The starting design is a 74-residue helical minibinder, and its target is a YbaK/aminoacyl-tRNA synthetase-associated domain-containing protein.

Target sequence: METESTYDKLIDFLDSRGAQYRLIDHPPEGRTEIVSPMRGNDVSEAAKCIVVMVKIGKKVTKYVLAVVPGDAKVDLNGIKSLFGGTYVSFATPEIAERLAGSVAGTILPFSFHPDLELIVDPSLLEKEEIYFNAARLDRSMALRTKDYLTLTDPRTEPIAATG

Starting binder sequence: MPETREERRRRRRRERVIRMVRRRLRRRGRPAGTAALRRLLEEYMERLLDYAEYIGDMDDDDLEDVPMIWALAR

Co-folded model of the target and the binder:
């Protein structure tokens, strides 16, 4: 039996829970500023999903799936402070792809991995819909924000910095 | 064909980060000057620069930290 792709996991998860979403096909692109006009969304409606590594003391490493609006930067130091961390950085691409189940540019605002904690900036949640690449470079999703909140009940923290 | 402005900026960024990573490895007493290490760093930096474009938030300090994490894990 073949393992389910991250895209298939997402669709199955959403459909089984009655979420309202639209799929949007476009040329392969994962850079938020470039793909947003292809999808017809304002860049602030894009969910930019970034894996952050926080070290706490000598032995503990925590991974955060940080979700911010597409026109914002991730506040790495803010994330470090949330965990009382001693060091913060973006995860390496190898680790980010392993934990998220898809390549950079296609990482979802959902965590299906127990070692990856979802944290969402509240400003993104003020949008009616959020837009993101659906674990594929050539397909994106528009998802109702209230369905996203119901499905994920995420930790919300001010992790976006003006940029 | 001459190098574009964007290609030159990318190449300069790559070269700067490689020099900084090799300097930091040297300060930690790690091998830093071998041709094999330089080839590995150059290959990894291409992947890392693509990753940085998808993230959109990585500055030069971030670009130094990520390859150091990779290199020290080797």
């Amino acid at each position: 039996m073949e393992t389910e792709s991250t895209y298939d996991k997402l669709i199955d998860f959403l459909d089984s829970r009655g979420a309202q979403y639209r799929l949007i096909d476009h040329p392969p692109e994962g850079r938020t500023e470039i793909v947003s006009p292809m999808r017809g969304n304002d860049v602030s409606e894009a969910a930019k999903c970034i894996v952050v590594m926080v070290k706490i003391g000598k032995k503990v490493t925590k991974y955060v799936l940080a979700v911010v609006p597409g026109d914002a930067k991730v506040d790495l130091n803010g994330i470090k402070s949330l965990f009382g961390g001693t060091y913060v950085s973006f995860a390496t691409p190898e680790i980010a792809e392993r934990l998220a189940g898809s390549v950079a540019g296609t990482i979802l605002p959902f965590s299906f991995h127990p070692d990856l904690e979802l944290i969402v900036d509240p400003s993104l949640l003020e949008k009616e819909e959020i837009y993101f690449n659906a674990a594929r470079l050539d397909r994106s999703m528009a998802l109702r924000t209230k369905d996203y909140l119901t499905l994920t009940d995420p930790r919300t923290e001010p992790i976006a910095a003006t940029g | 064909m001459p190098e574009t402005r964007e290609e030159r900026r990318r190449r300069r960024r790559r070269e700067r980060v490689i020099r900084m990573v090799r300097r930091r490895l040297r300060r930690r007493g790690r091998p830093a000057g071998t041709a094999a290490l330089r080839r590995l760093l150059e290959e990894y930096m291409e992947r890392l620069l693509d990753y940085a474009e998808y993230i959109g938030d990585m500055d030069d300090d971030d670009l130094e930290d990520v390859p150091m994490i990779w290199a020290l894990a080797r």

The binder rests on the target through its second and third helices and the loop between them. In helix 2, Tyr44, Arg47 and Tyr51 gather around the target's Pro93 and Glu94, while Glu53 and Tyr54 reach the target's Arg31. The binder's Ile55, Asp57, Met58, Asp62 and Val66 surround the target's Phe90, and Asp57 also pairs with the target's Lys48.

All structures and binding outcomes here come from computation, not measurement. Each mutant changes the binder and is compared with the current lead, initially the starting design.

## Mutant 1: Glu53Asp

The Glu53Asp mutant shows greatly reduced predicted binding. Glu53, in helix 2, forms a salt bridge with the target's Arg31, whereas the shorter aspartate merely touches it. The binder's Tyr44 also loses hold of the target's Pro93 and Glu94. The lost bridge need not be the cause: aspartate favors helices less than glutamate does and may unsettle this one.

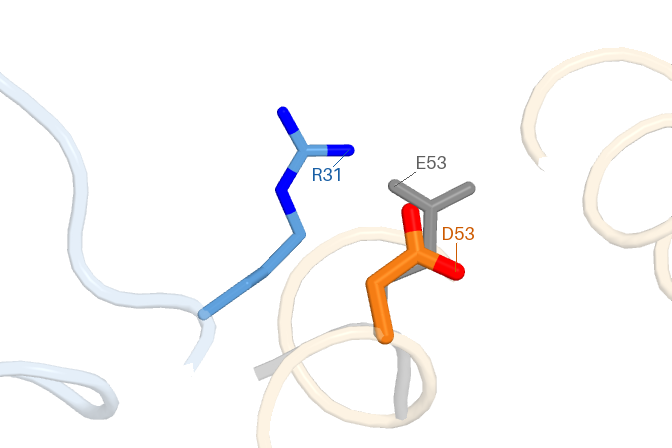
Glu53Asp beside the target's Arg31, with the old side chain in gray, the new one in orange and target residues in blue. In every panel, a dashed line is a polar contact in that particular model; the text goes by what most predictions agree on, which may be fewer bonds.

## Mutant 2: Tyr54Glu

Once Tyr54Glu is introduced, the predicted interaction stays about the same. The helix 2 tyrosine lies against the target's Gly30, Arg31, Ala104 and Gly105. Glutamate keeps only Ala104 and approaches the like charge of the target's Glu29. The ring therefore seems dispensable, though the lead is unchanged.

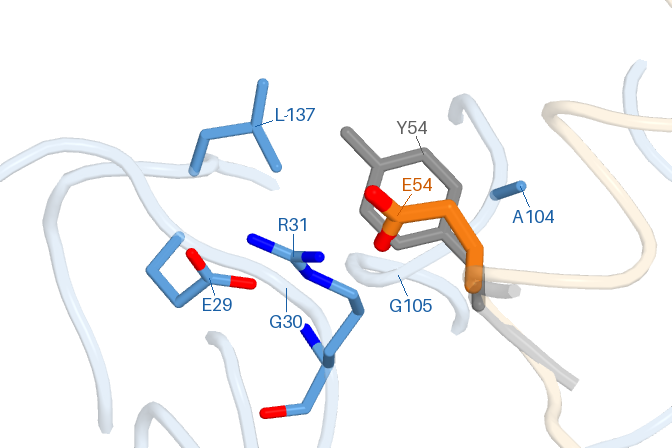
Tyr54Glu among the target's Glu29, Gly30, Arg31, Ala104 and Gly105.

## Mutant 3: Glu43Arg and Tyr54Val

Glu43Arg and Tyr54Val in the binder strengthen predicted binding. Position 43, in helix 2, makes no lasting target contact with either side chain. Valine retains the tyrosine's contacts with the target's Arg31 and Ala104, so a compact nonpolar group may suffice here. The binder's Leu48 and Ile69 also pick up the target's Pro93 and Met53, respectively. Neither mutation can be credited alone, and both enter the lead.

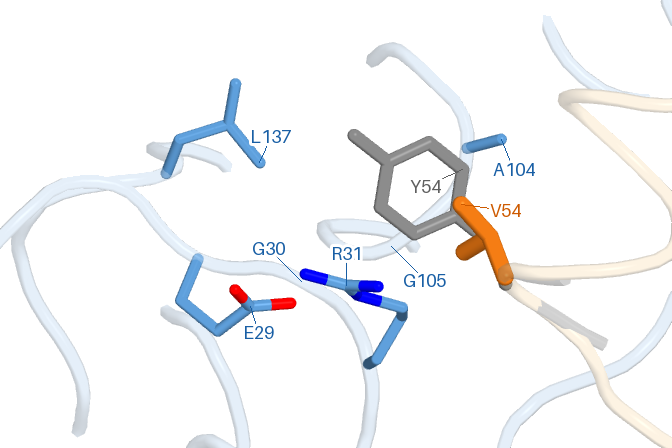
Tyr54Val with the target's Arg31, Ala104 and neighboring residues.

## Mutant 4: Arg47Ile and Asp57Asn

The Arg47Ile and Asp57Asn mutant shows sharply reduced predicted binding, and the model cannot place it reliably. In the lead, Arg47 of helix 2 forms salt bridges with the target's Glu94 and Glu97. Asp57, in the loop, pairs with the target's Lys48 and hydrogen bonds to the Val74 backbone. Neither replacement is charged, so losing one or both sets of salt bridges is a plausible cause.

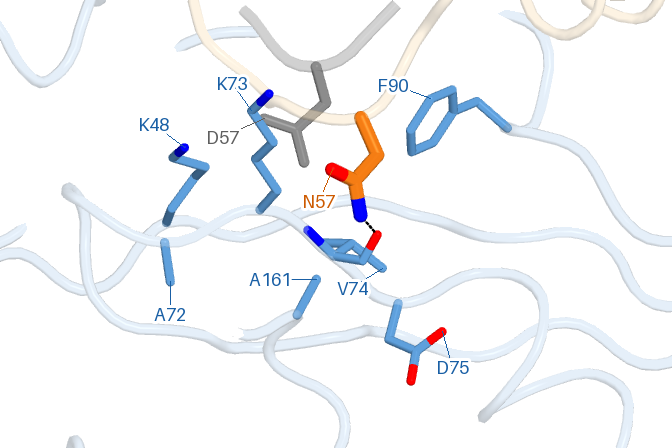
Asp57Asn near the target's Lys48, Lys73, Val74 and Phe90.

## Mutant 5: Arg22Glu and Ala71Leu

Once Arg22Glu and Ala71Leu are introduced, the predicted interaction strengthens. Neither position 22 in helix 1 nor position 71 in helix 3 touches the target consistently, before or after. The binder's Ile69 gains a contact with the target's Tyr87, so the effect may be indirect. Both mutations join the current lead.

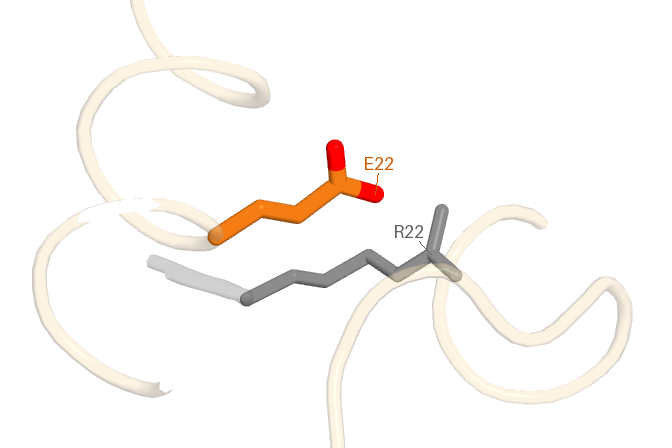
Arg22Glu, with no target residue close enough to draw.

## Mutant 6: Tyr51Glu

Tyr51Glu in the binder severely weakens predicted binding, leaving its position on the target uncertain. In the lead, this helix 2 ring rests against the target's Pro93 and Ala104. Glutamate probably suits the patch poorly because it offers less nonpolar surface and brings a charge that is costly to shield from water.

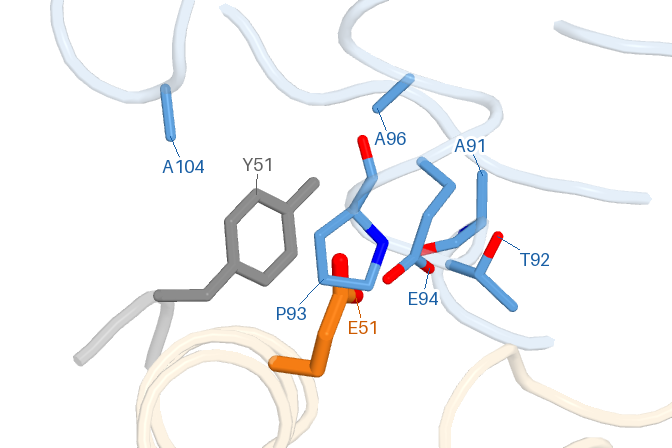
Tyr51Glu laid onto the earlier design's pose, near the target's Ala91, Pro93, Ala96 and Ala104.

## Mutant 7: Glu53Ala and Ile69Ala

The Glu53Ala and Ile69Ala mutant shows much poorer predicted binding, with no dependable docking arrangement. Alanine can supply neither Glu53's salt bridge to the target's Arg31 nor the bulk with which Ile69, in helix 3, covers the target's Met53, Tyr87 and Thr92. This pair alone cannot tell us which loss matters.

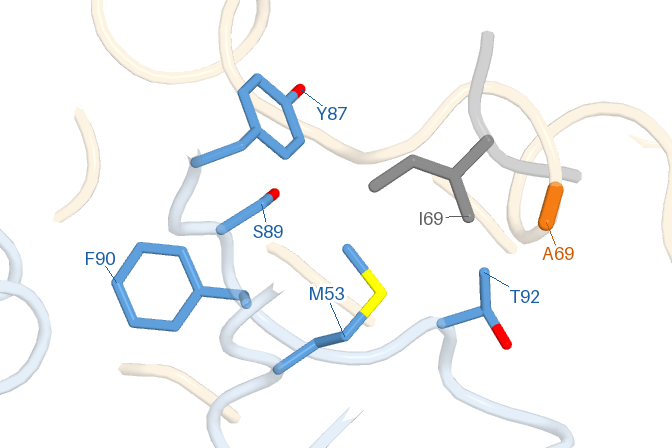
Ile69Ala laid onto the earlier design's pose, near the target's Met53, Tyr87 and Thr92.

## Mutant 8: Tyr51Phe and Asp57Asn

Once Tyr51Phe and Asp57Asn are introduced, the predicted interaction weakens drastically, and no trustworthy pose emerges. Phenylalanine preserves the ring that meets the target's Pro93 and Ala104, but asparagine removes the charge that pairs with the target's Lys48. Asp57Asn has now appeared in two heavy losses, which casts suspicion on it without isolating it.

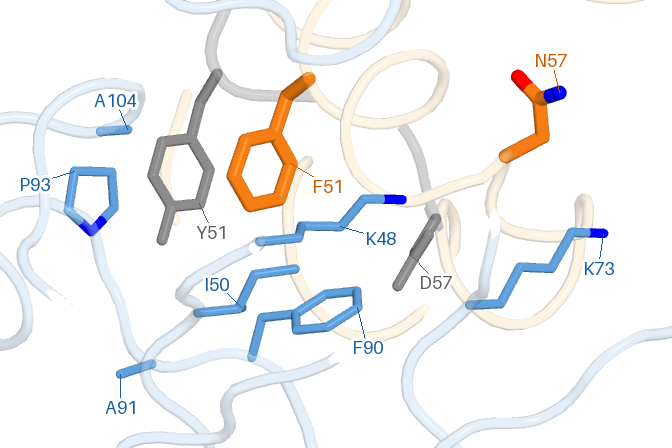
Asp57Asn and Tyr51Phe with the target's Lys48, Phe90, Pro93 and Ala104.

## Mutant 9: Met58Phe

Met58Phe in the binder weakens predicted binding. Both side chains at this loop position touch the target's Phe90, so the contacts do not explain the loss. Flexible methionine may fit against that ring more easily than a second rigid ring can.

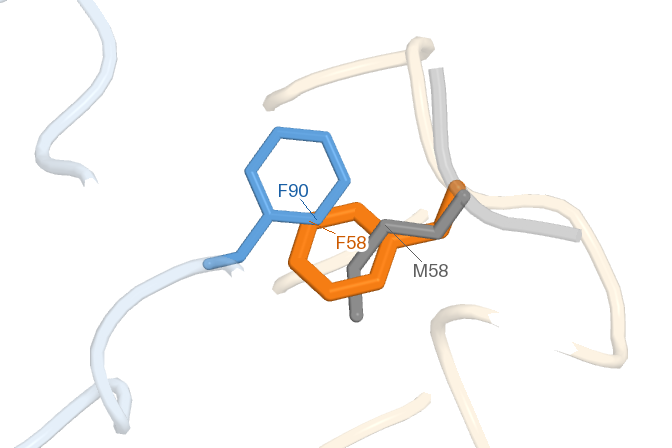
Met58Phe beside the target's Phe90.

## Mutant 10: Ile55Asp and Asp65Leu

The Ile55Asp and Asp65Leu mutant shows far weaker predicted binding and cannot be docked with confidence. In the lead, Ile55 of helix 2 nestles against the target's Ile50 and Phe90, and Asp65 of helix 3 hydrogen bonds to the target's Tyr87. One mutation brings charge to a hydrophobic patch, and the other removes a hydrogen bond acceptor. Either could be responsible.

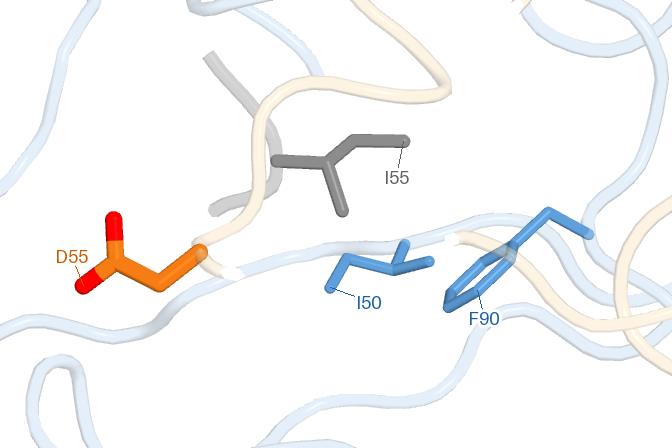
Ile55Asp laid onto the earlier design's pose, by the target's Ile50 and Phe90.

## Mutant 11: Ile69Ser

Once Ile69Ser is introduced, the predicted interaction weakens. Isoleucine sits against the target's Met53, Tyr87 and Thr92, while the small, polar serine only grazes Met53, Tyr87 and Ser89. Together with mutant 7, this suggests that the site needs nonpolar bulk.

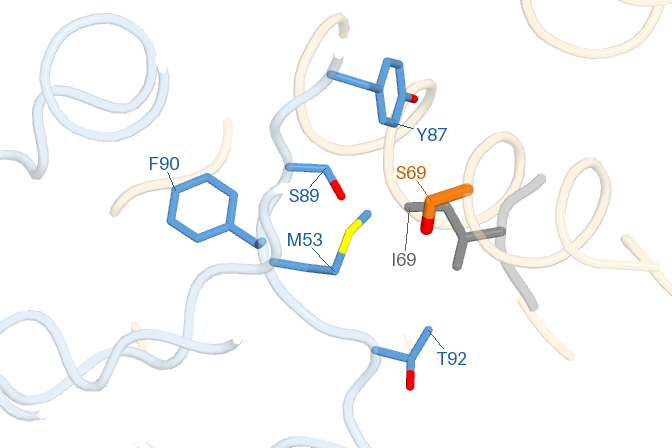
Ile69Ser near the target's Met53, Tyr87, Ser89 and Thr92.

## Mutant 12: Glu53Ala

Glu53Ala in the binder strengthens predicted binding and enters the lead. Alanine gives up the salt bridge but still touches the target's Arg31. Elsewhere, the binder's Tyr44 and Arg47 replace Leu48 against the target's Pro93, and Tyr51 regains a hydrogen bond to the target's Ala91 backbone.

The salt bridge thus appears unnecessary. Alanine favors helices, which could explain why it fares so differently from aspartate. The result also points to Ile69Ala as the likely problem in mutant 7.

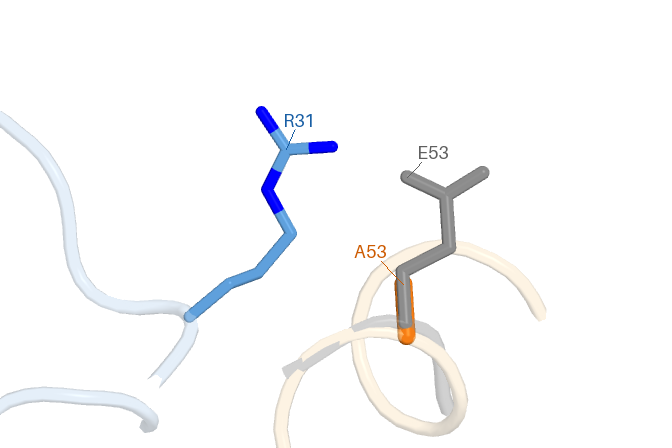
Glu53Ala beside the target's Arg31.

## Mutant 13: Tyr51Phe and Asp62Ser

The Tyr51Phe and Asp62Ser mutant shows steeply reduced predicted binding. Phenylalanine keeps the target's Pro93, Ala96 and Ala104, but loses Thr92 and, lacking a hydroxyl, the bond to Ala91. In helix 3, serine touches the target's Phe90 just as Asp62 does. These modest changes do not readily account for so large a drop, and blame cannot be assigned to either mutation.

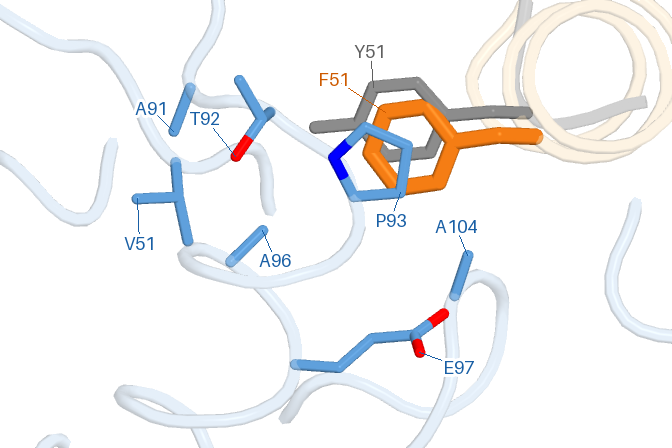
Tyr51Phe among the target's Ala91, Thr92, Pro93, Ala96 and Ala104.

## Mutant 14: Pro67Val

Once Pro67Val is introduced, the predicted interaction strengthens, and the mutation is carried forward. Neither residue has a persistent target contact. The binder's Leu48 replaces Tyr44 and Arg47 against the target's Pro93, Val54 regains the target's Arg31, and Tyr51 loses its bond to the target's Ala91. Proline lacks the backbone NH that a helix uses for hydrogen bonding, so replacing it may steady helix 3.

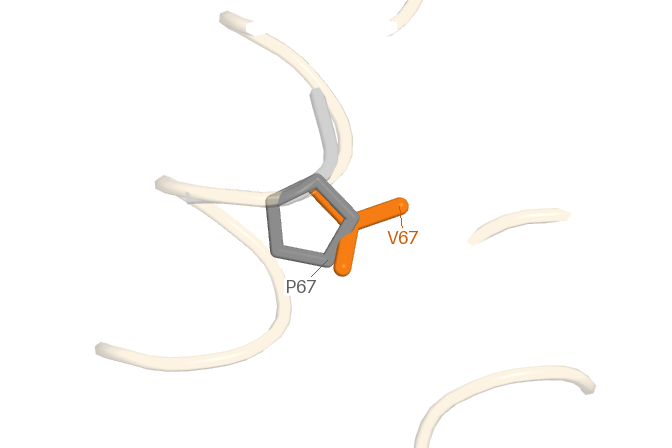
Pro67Val, with no target residue near enough to show.

## Mutant 15: Val66Leu

Val66Leu in the binder leaves predicted binding essentially as is. Both side chains reach from helix 3 to the target's Phe90 and Thr92. The site seems to accept a slightly larger aliphatic group without rewarding it, and the lead keeps valine.

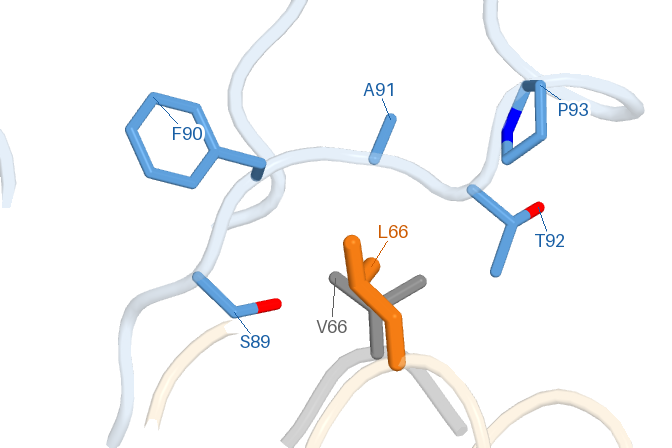
Val66Leu against the target's Phe90 and Thr92.

## Mutant 16: Val66His

The Val66His mutant shows greatly reduced predicted binding. Histidine still touches the target's Thr92, but trades valine's nonpolar contact with Phe90 for a hydrogen bond to that residue's backbone. The binder's Asp62 also loses Phe90, and Asp57 loses its salt bridge to the target's Lys48. A polar ring probably disrupts the close fit that valine and leucine allow.

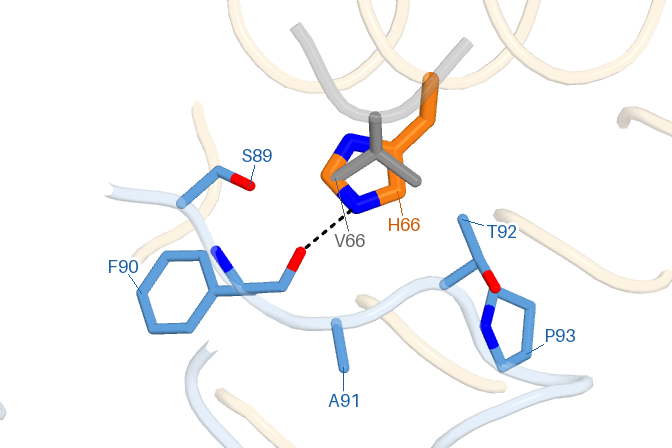
Val66His near the target's Phe90, Ala91 and Thr92.

## Mutant 17: Tyr51Phe

Once Tyr51Phe is introduced alone, the predicted interaction is about unchanged, and the lead keeps tyrosine. Phenylalanine retains the target's Pro93 and Ala104 and adds Ala96, suggesting that the ring matters more than the hydroxyl. This shifts suspicion toward Asp57Asn in mutant 8 and Asp62Ser in mutant 13. Those mutants come from earlier leads, however, and in the latter case the hydroxyl has a hydrogen bond to lose.

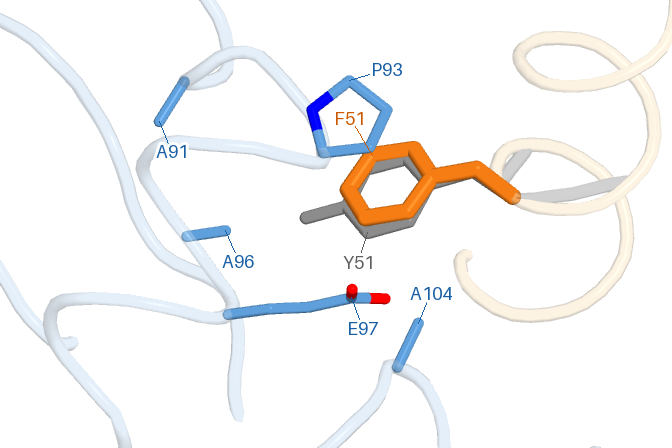
Tyr51Phe beside the target's Pro93, Ala96 and Ala104.

## Mutant 18: Arg24Phe

Arg24Phe in the binder makes little difference to predicted binding and is not kept. Arg24, in helix 1, only brushes the target's Tyr87, and phenylalanine finds no regular partner. This position seems too peripheral to contribute much.

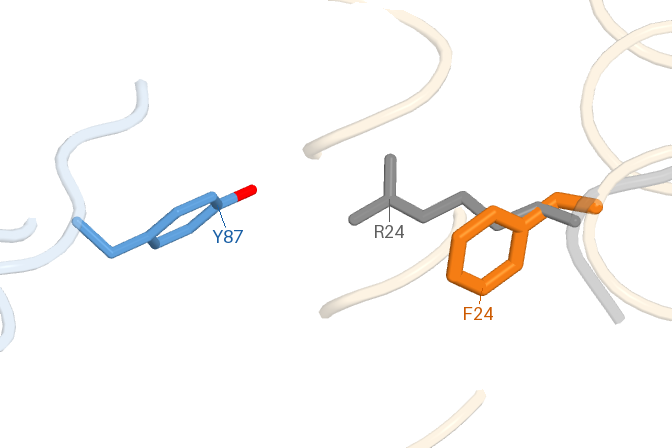
Arg24Phe near the target's Tyr87.

## Mutant 19: Asp62Pro and Trp70Met

The Asp62Pro and Trp70Met mutant shows reduced predicted binding. In helix 3, proline keeps aspartate's contact with the target's Phe90. Trp70 skims the target's Thr92 and Glu94, and methionine skims only Thr92. The binder also loses the bonds from Asp57 and Asp65 to the target's Lys48 and Tyr87, respectively. Helix 3 and the preceding loop may have shifted, though either mutation could be the cause.

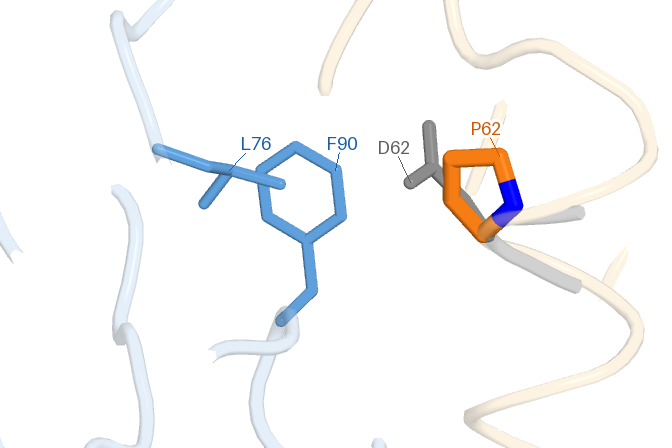
Asp62Pro near the target's Leu76 and Phe90.

## What this target wants

The best design is mutant 14, which carries Arg22Glu, Glu43Arg, Glu53Ala, Tyr54Val, Pro67Val and Ala71Leu. Its interface is modelled with confidence, and it is predicted to bind far better than the starting design.

Final binder sequence: MPETREERRRRRRRERVIRMVERRLRRRGRPAGTAALRRLLERYMERLLDYAAVIGDMDDDDLEDVVMIWLLAR

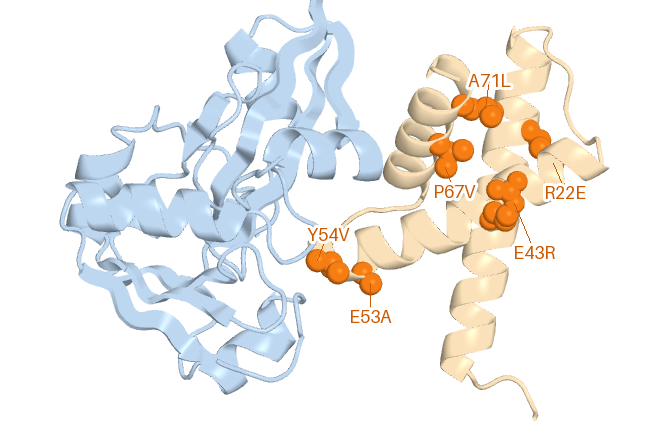
The final complex, with the target in pale blue, the binder in pale orange and side chains that differ from the start as orange spheres.

The predictions favor a largely nonpolar center. The binder needs an aromatic ring at 51 for the target's Pro93 and Ala104, valine or leucine at 66 for Phe90 and Thr92, and a bulky hydrophobic residue at 69 for Met53 and Tyr87. Beside the target's Phe90, methionine at 58 is preferred to phenylalanine.

Around this center, the predictions favor keeping the binder's Arg47 opposite Glu94 and Glu97, Asp57 opposite Lys48, Asp65 beside Tyr87, and Ile55 and Asp62 against Phe90, although these are only ever changed in pairs. Near the target's Arg31, small nonpolar residues at 53 and 54 suffice. Away from the interface, valine is favored over proline at 67.

The changes to avoid, by these predictions, are glutamate at 51, aspartate at 53, histidine at 66 and small side chains at 69, and probably any loss of charge at 57 or gain of charge at 55.